Mutating a minibinder against an Anaerotignum universal stress protein

The target was a universal stress protein family protein from Anaerotignum, possibly a single domain of it. All structures and binding effects here were computational predictions, with no experimental measurements behind them.

Target sequence: MKTKKENILVLVTAGKESKRFMELAKDAAKAGNGDLYILHVAQGENILESGEMYEMQRLANYGCRLGGQVCLCCEQDVAAYISRFAREKDITGVLLEPPVKKEKKSIWKELLERIAALLPPGTCLLSERELAAAAV

Starting design: MSEAEEFLARLFSHPNPVYAATVREDGREKFKLVLPLDDDDDEYVYVVIERNGGKIHFTFTKIPASELARL

Co-folded model of the target and the binder:
């Protein structure tokens, strides 16, 4: 008998690998009888002025078809936002899609560390590698 | 028509909302829309728009046509 749902949050770049990351998170949520949440934080201060329209269109469509809740926003402190999101939606696992560009990987690693420090008790960072291995 | 409606029209290509309302929940104003999902299914996208700390947040979820009757 399950005592707790596994609600999964996946932070995606809205890029070419995002579909795979959403599917990994979907599989994890399904295995834990929980809900899937998909977050994209766009560049800038106003989502309505984003230059990522096509990418966000495809993300929202695909995420909804997977049965997830797709969230689009702009935020200055992404880690703090994810921590609040995790508390509000009872998230048990967070998966982060890394950037494709090498020069952005140091920023991504700093984000990962800050998220790990801010996540509420009972919420864990998930590894793409571990989730892919568990799908066997 | 607002900037948010134009944004949604671009995201979902020619949406005609089947439901639109402003509601107050937990002391916050939220704008809620239901838009057709752009394939042949009888499924819709439920959109909630709210302002949080001066930033606009969108959430999208799929809902079945049976949920429209409850709006």
């Amino acid at each position: 008998m399950k005592t707790k749902k596994e609600n999964i949050l996946v932070l995606v770049t809205a890029g070419k690998e995002s579909k795979r990351f959403m599917e990994l998170a979907k599989d994890a949520a399904k295995a834990g009888n929980g809900d899937l949440y998909i977050l994209h934080v766009a560049q800038g201060e106003n989502i309505l002025e984003s230059g990522e329209m096509y990418e966000m269109q495809r993300l929202a469509n695909y995420g909804c078809r997977l049965g997830g809740q797709v969230c689009l926003c702009c935020e200055q402190d992404v880690a703090a936002y994810i921590s609040r999101f995790a508390r509000e939606k009872d998230i048990t696992g967070v998966l982060l899609e890394p950037p494709v560009k090498k020069e952005k990987k140091s920023i991504w690693k700093e984000l990962l560390e800050r998220i790990a420090a801010l996540l509420p008790p009972g919420t864990c960072l998930l590894s793409e590698r571990e989730l892919a291995a568990a799908a066997v | 028509m607002s900037e948010a409606e134009e944004f949604l029209a671009r995201l979902f290509s020619h949406p005609n909302p089947v439901y639109a309302a402003t509601v107050r929940e937990d002391g916050r104003e939220k704008f809620k829309l239901v838009l057709p999902l752009d394939d042949d299914d009888d499924e819709y996208v439920y959109v909630v728009i709210e302002r949080n700390g001066g930033k606009i947040h969108f959430t999208f979820t799929k809902i079945p046509a049976s949920e429209l009757a409850r709006l």

The 71-residue binder met the target mainly through its first helix and fourth strand. On the helix, F7, R10 and L11 lay against a patch formed by target I47, L48, M53, M56 and Q57. The strand paired with a target strand, F58 and F60 making backbone hydrogen bonds to target L72 and V70. Each variant was made from the best design so far, the parent, and compared with it. Residues belong to the binder unless marked as the target's.

The first variant combined F7→V, L11→H and D38→Y. F7 had packed on target I47, L48, M53 and M56, L11 had lain against target M53, M56 and Q57, and D38 had grazed target N61 and R65. Computed binding was about unchanged, and the parent stayed. V7 kept only target L48 and H11 only target M53, while Y38 and F12 picked up target R65 and Q57, respectively. Gains may have offset losses.

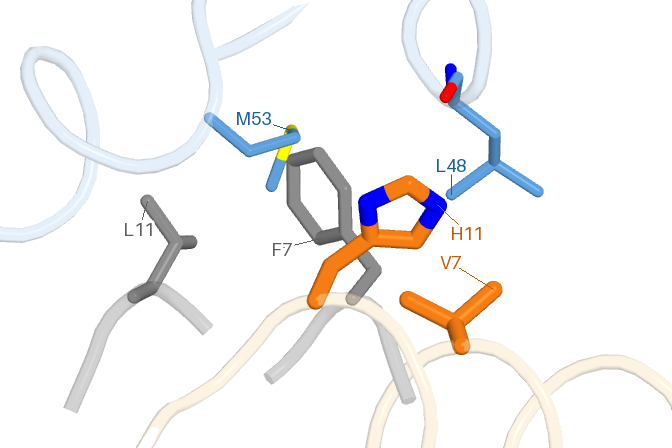
L11→H and F7→V near target L48 and M53, with the old binder laid onto the new pose; old side chains are gray, new ones orange and target residues blue. The close-ups each come from a single predicted structure, whose polar contacts are dashed; the text goes by what most predictions agree on, which may be fewer bonds.

K62→V changed a fourth-strand lysine that rested on target C64. The variant scored below the parent in the prediction and was dropped. Valine still touched target C64, but F60 lost target A60. A short, branched side chain may have suited this edge less well than a long one with a polar tip.

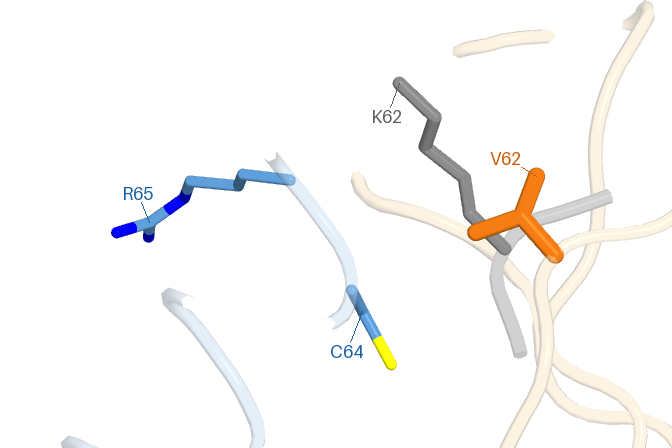
K62→V beside target C64 and R65.

F12→W enlarged a first-helix residue that only brushed target A60 and N61. Computed binding went up, and this became the parent. Tryptophan packed against both residues, suggesting that its larger ring spanned a gap phenylalanine had left. T61 also gained a hydrogen bond to target Q69, although L11 lost its backbone hydrogen bond to target Q57.

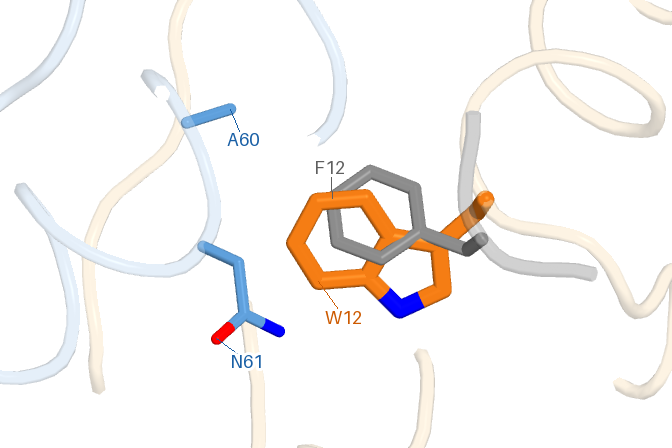
F12→W with target A60 and N61.

L37→R, K55→Y and F60→N came together. Loop residue L37 had skimmed target N61 and R65, K55 had made a salt bridge and a hydrogen bond with target E45, and F60 had packed on target A60, V70 and L72. This was a far poorer predicted binder and was discarded. The complex could not be modelled reliably. Polar asparagine on a hydrophobic patch, arginine near target R65 and the loss of lysine's charge were all possible causes.

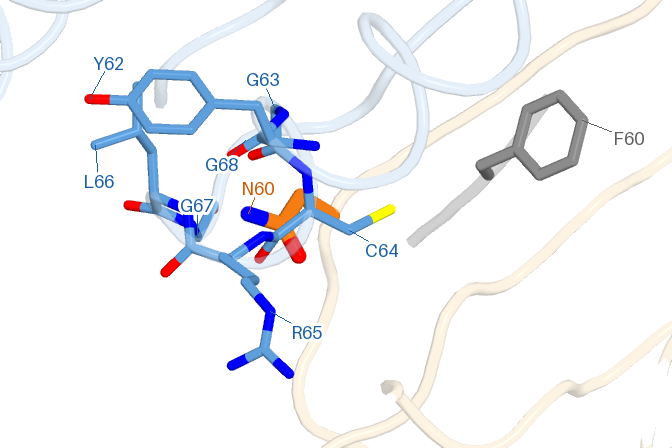
F60→N near target Y62 through G68, with the variant laid onto the earlier design's pose.

K62→L replaced the lysine, which in this parent both touched target C64 and hydrogen-bonded to the backbone of target R65. Computed binding went down, so lysine stayed. Leucine retained the packing but could not donate that bond, and T61 lost its bond to target Q69. Taken with valine, this suggested that hydrophobic contact alone was not enough here.

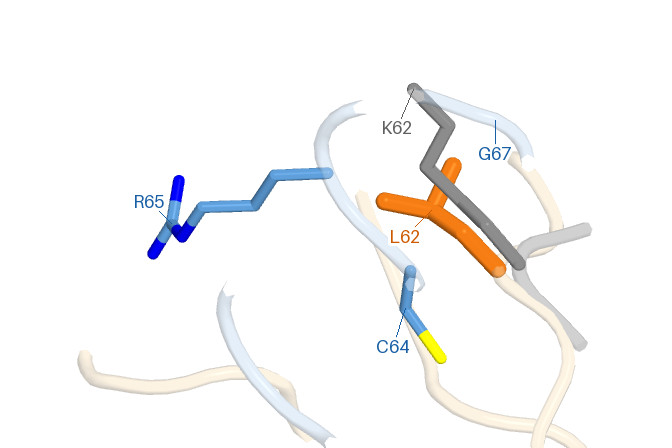
K62→L with target C64, R65 and G67.

K55→Q removed the charge from a fourth-strand residue that formed a salt bridge with target E45 and bonded to its backbone. The variant scored level with the parent in the prediction and was not kept. Glutamine preserved the backbone bond and added packing on target C74, so the salt bridge appeared replaceable.

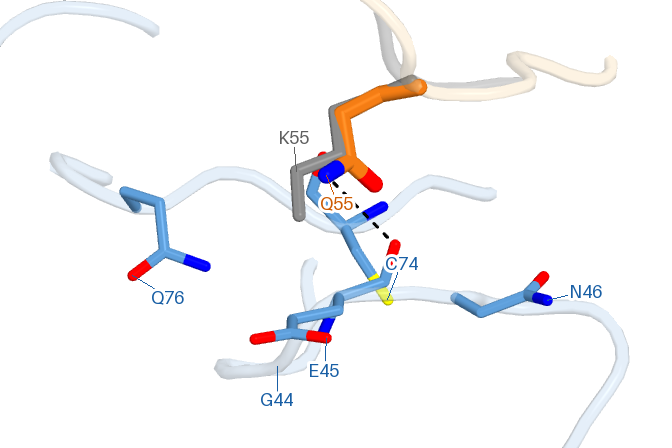
K55→Q among target E45, N46 and C74.

F60→I exchanged the ring that sat on target A60, V70 and L72 for a branched side chain. The result was a poorer predicted binder, and F60 was retained. Isoleucine maintained the strand pairing and touched target C64 and L72, but gave up packing on target A60 and V70. The broad ring probably filled the space between the target's helix and strand better.

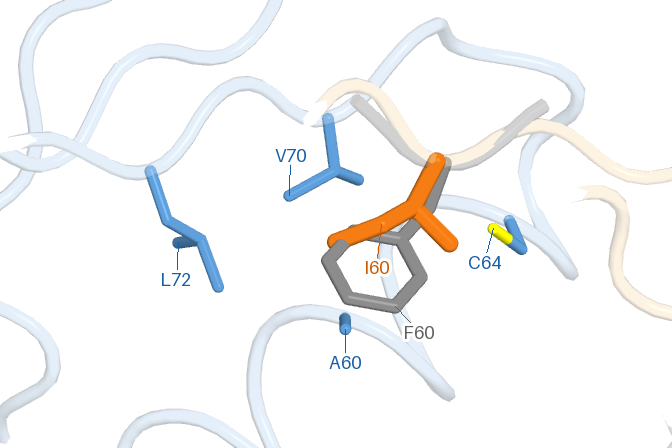
F60→I with target A60, C64, V70 and L72.

R10→F altered a first-helix residue that had packed only on target M53. This variant scored above the parent in the prediction and replaced it. Phenylalanine reached target Y54 and Q57 as well, likely because a flat, nonpolar ring covered this helix face better than a flexible, charged chain. Its neighbors adjusted, with L11 leaving target M53 and M56 and F7 trading target I47 for L72.

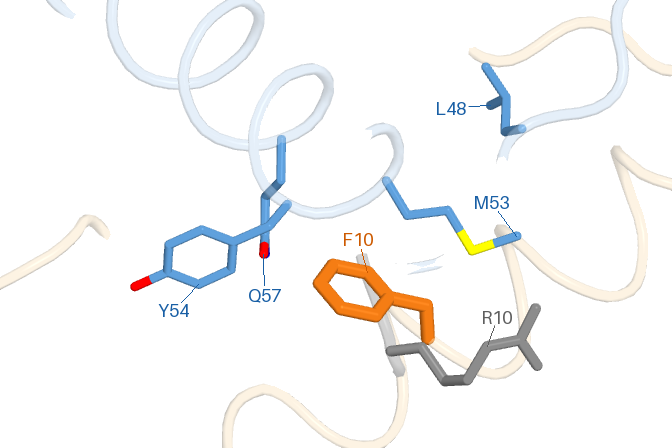
R10→F near target L48, M53, Y54 and Q57.

E6→K reversed the charge of a helix residue in slight contact with target M53. Computed binding held steady, and the parent stood. Lysine merely grazed target S50 and M53, so charge seemed to matter little at this rim position.

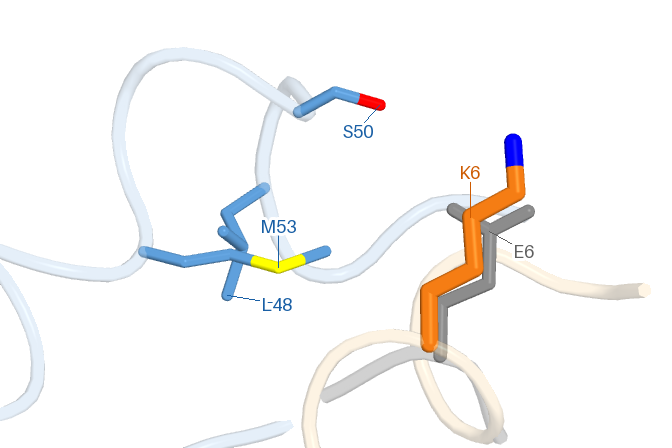
E6→K near target L48, S50 and M53.

A21→S added a hydroxyl on the first strand, where alanine had no lasting contact with the target. The variant was about as good a predicted binder as the parent and was set aside. Serine also stayed clear of the target, and new packing by K55 and F58 brought no evident benefit.

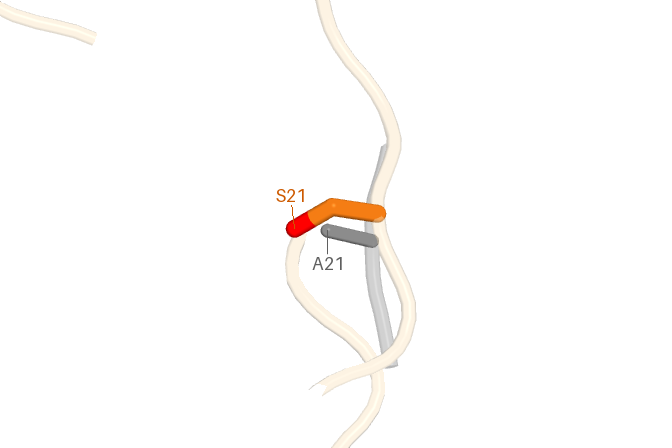
A21→S, with no target residue close enough to draw.

L11→V shortened the helix residue that now lay against target Q57. Computed binding fell, and leucine was kept. Valine made no persistent target contact, and F7 lost target M56 and L72, despite a new salt bridge between D39 and target R65. Valine's shorter reach and weaker preference for helices may have unsettled this part of the interface.

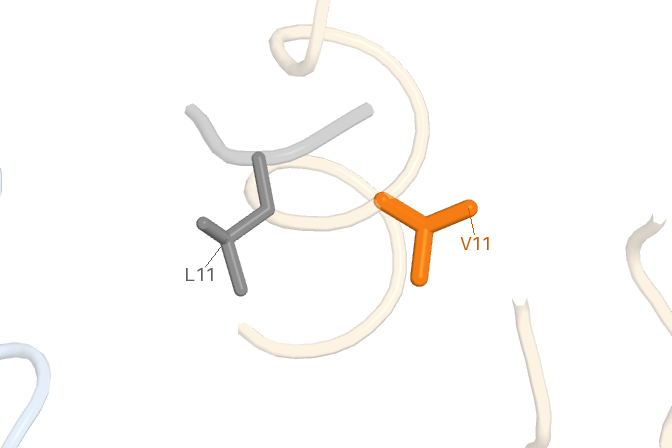
L11→V, with the old binder laid onto the new pose and no target residue close enough to draw.

A4→D put a carboxylate near the start of the first helix, where alanine had made no regular target contact. The variant scored far below the parent in the prediction and was dropped. Aspartate only just reached target L48. The contacts did not explain so large a loss, though an acid lacking a hydrogen-bond partner, next to acidic E3, could have been costly.

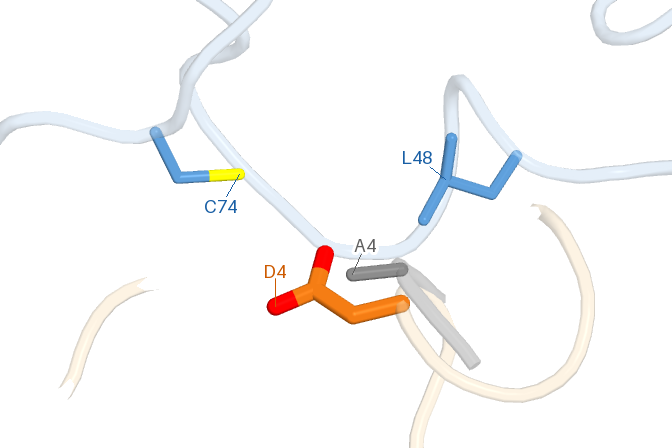
A4→D near target L48 and C74.

F58→Y added a hydroxyl to the strand residue whose backbone paired with target L72. It gave a poorer predicted binder, leaving the parent in place. Tyrosine kept the pairing and packed on target I47 and L72, so lost contact was not the explanation. Its hydroxyl may have been poorly accommodated among these nonpolar side chains.

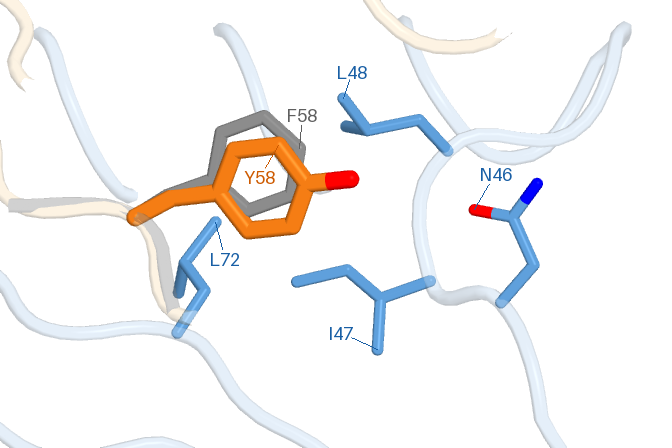
F58→Y with target N46, I47, L48 and L72.

D39→P changed a loop residue with no stable target contact. Computed binding dropped, and the mutation was not carried forward. Proline made no steady contact either, but neighboring D38 lost its salt bridge to target R65 and F10 lost target Q57. Proline's constrained backbone may have reshaped the loop and shifted the binder.

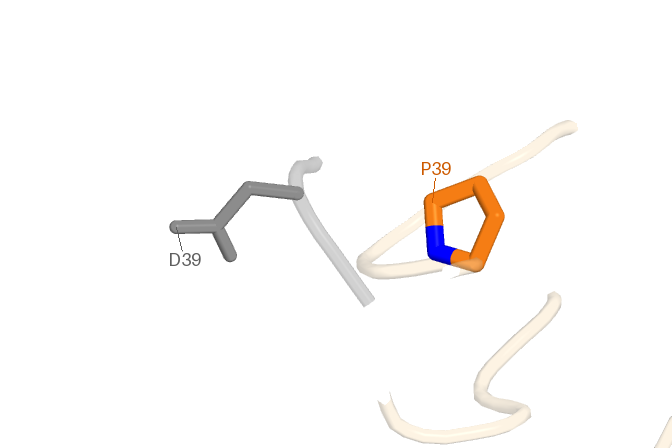
D39→P, with the old binder laid onto the new pose and no target residue near enough to show.

F10→I, L11→I and F58→Y were tried together. F10 had covered target M53, Y54 and Q57, L11 had touched target Q57, and F58 had paired with target L72. In the prediction the combination scored below the parent, which was retained. I10 reached only target M53, I11 packed on target M53 and Q57, and Y58 again met target I47 and L72. Tyrosine had already been unfavorable alone, so the cost of the isoleucines, if any, was unresolved.

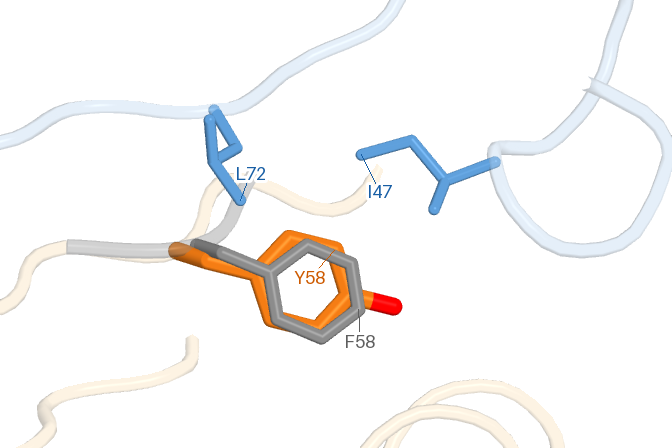
F58→Y against target I47 and L72.

E3→N, A4→D and E50→K formed the next variant. E3 had rested on target N46 and L48, while A4 and third-strand E50 had no sustained target contact. Computed binding rose, and the variant became the parent. N3 hydrogen-bonded to the backbone of target L48, and D4 to that of target I47 and L48 while packing on target N46 and I47. K50 stayed off the target, and K55 gained a salt bridge to target E75. Since A4→D alone had fared far worse, its effect appeared to depend on its companions. Removing the adjacent E3 charge may have let aspartate settle against the target loop, but no variant isolated this.

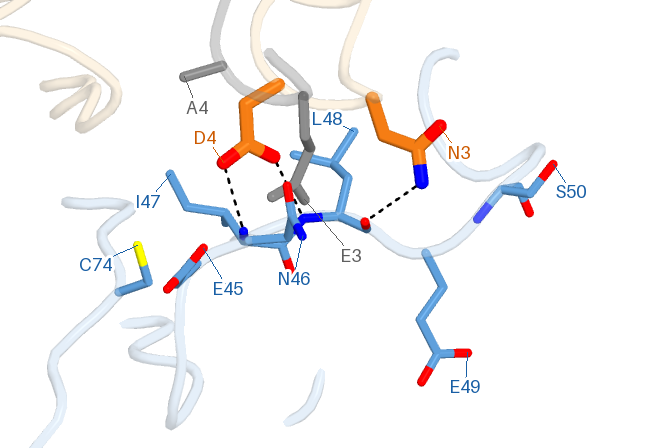
E3→N and A4→D along the target loop from E45 to S50, with target C74.

A21→S, T59→I and P64→G were combined. Only T59 had been in steady contact, packing on target Q69. Computed binding hardly moved, and the parent remained. I59 extended to target C71 while H57 lost that contact, possibly an even exchange. S21 and G64 did not engage the target.

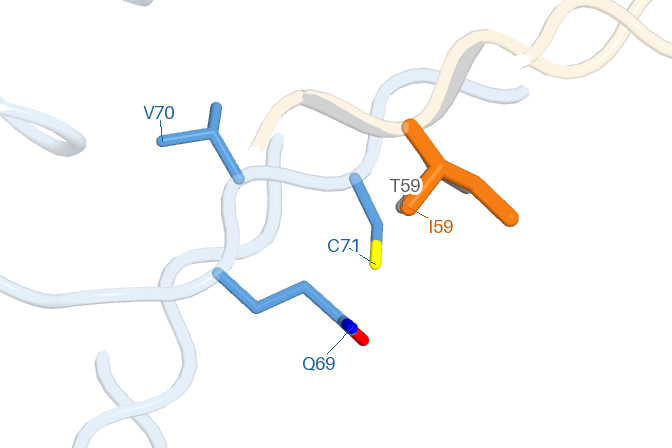
T59→I over target Q69, V70 and C71.

L35→I moved the branch point of a second-strand side chain that only grazed target Q57. This was a far poorer predicted binder and was discarded. I35 had no consistent target contact, and N3, D4 and F7 lost their hydrogen bonds or packing with target L48. The effect was probably indirect, perhaps through packing within the binder that positioned the first helix.

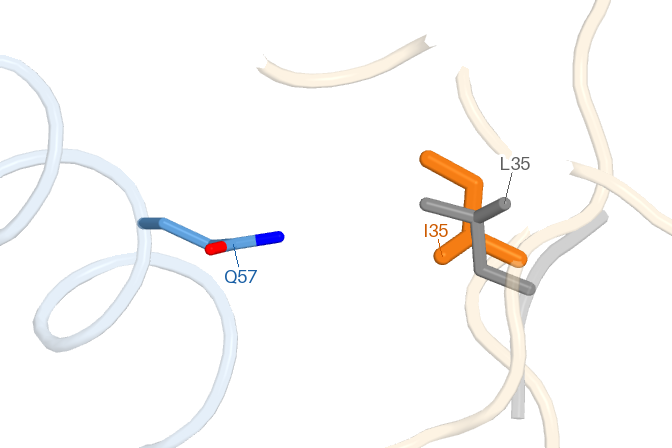
L35→I near target Q57.

The best design overall carried F12→W, R10→F, E3→N, A4→D and E50→K. It was a far better predicted binder than the start, with a confidently modelled interface, although W12 was no longer among its main target contacts.

Final design: MSNDEEFLAFLWSHPNPVYAATVREDGREKFKLVLPLDDDDDEYVYVVIKRNGGKIHFTFTKIPASELARL

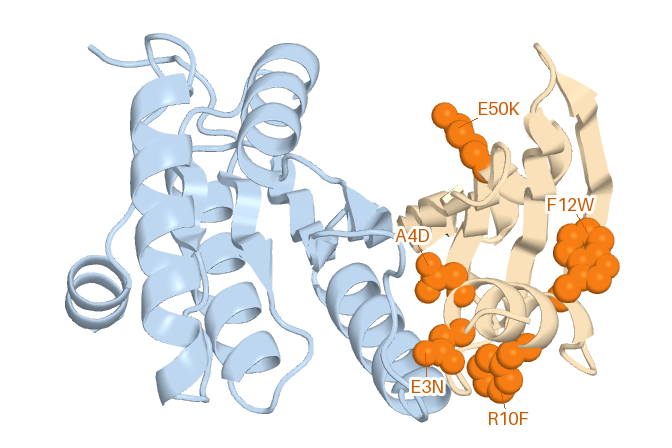
The final complex, with the target pale blue, the binder pale orange and side chains that differ from the start as orange spheres.

For this target, the predictions favored a strand paired with target V70 and L72, with phenylalanine at binder positions 58 and 60 covering the nearby nonpolar surface. Along that strand, H57 hydrogen-bonded to target Y81, position 62 preferred lysine near the backbone of target R65, and position 55 accepted lysine or glutamine. On the helix, they favored large hydrophobic side chains against the target face from M53 to N61, namely F10, L11 and W12 alongside F7. At the helix's start, N3 and D4, introduced together with K50, supplied polar partners for the backbone of target I47 and L48, while loop residue D38 complemented the charge of target R65.

The predictions argued against tyrosine at 58, isoleucine at 60, valine or leucine at 62, valine at 11, and aspartate at 4 as a lone mutation. They also disfavored isoleucine at 35 and proline at 39, positions that scarcely touched the target but may have held the contacting residues in place.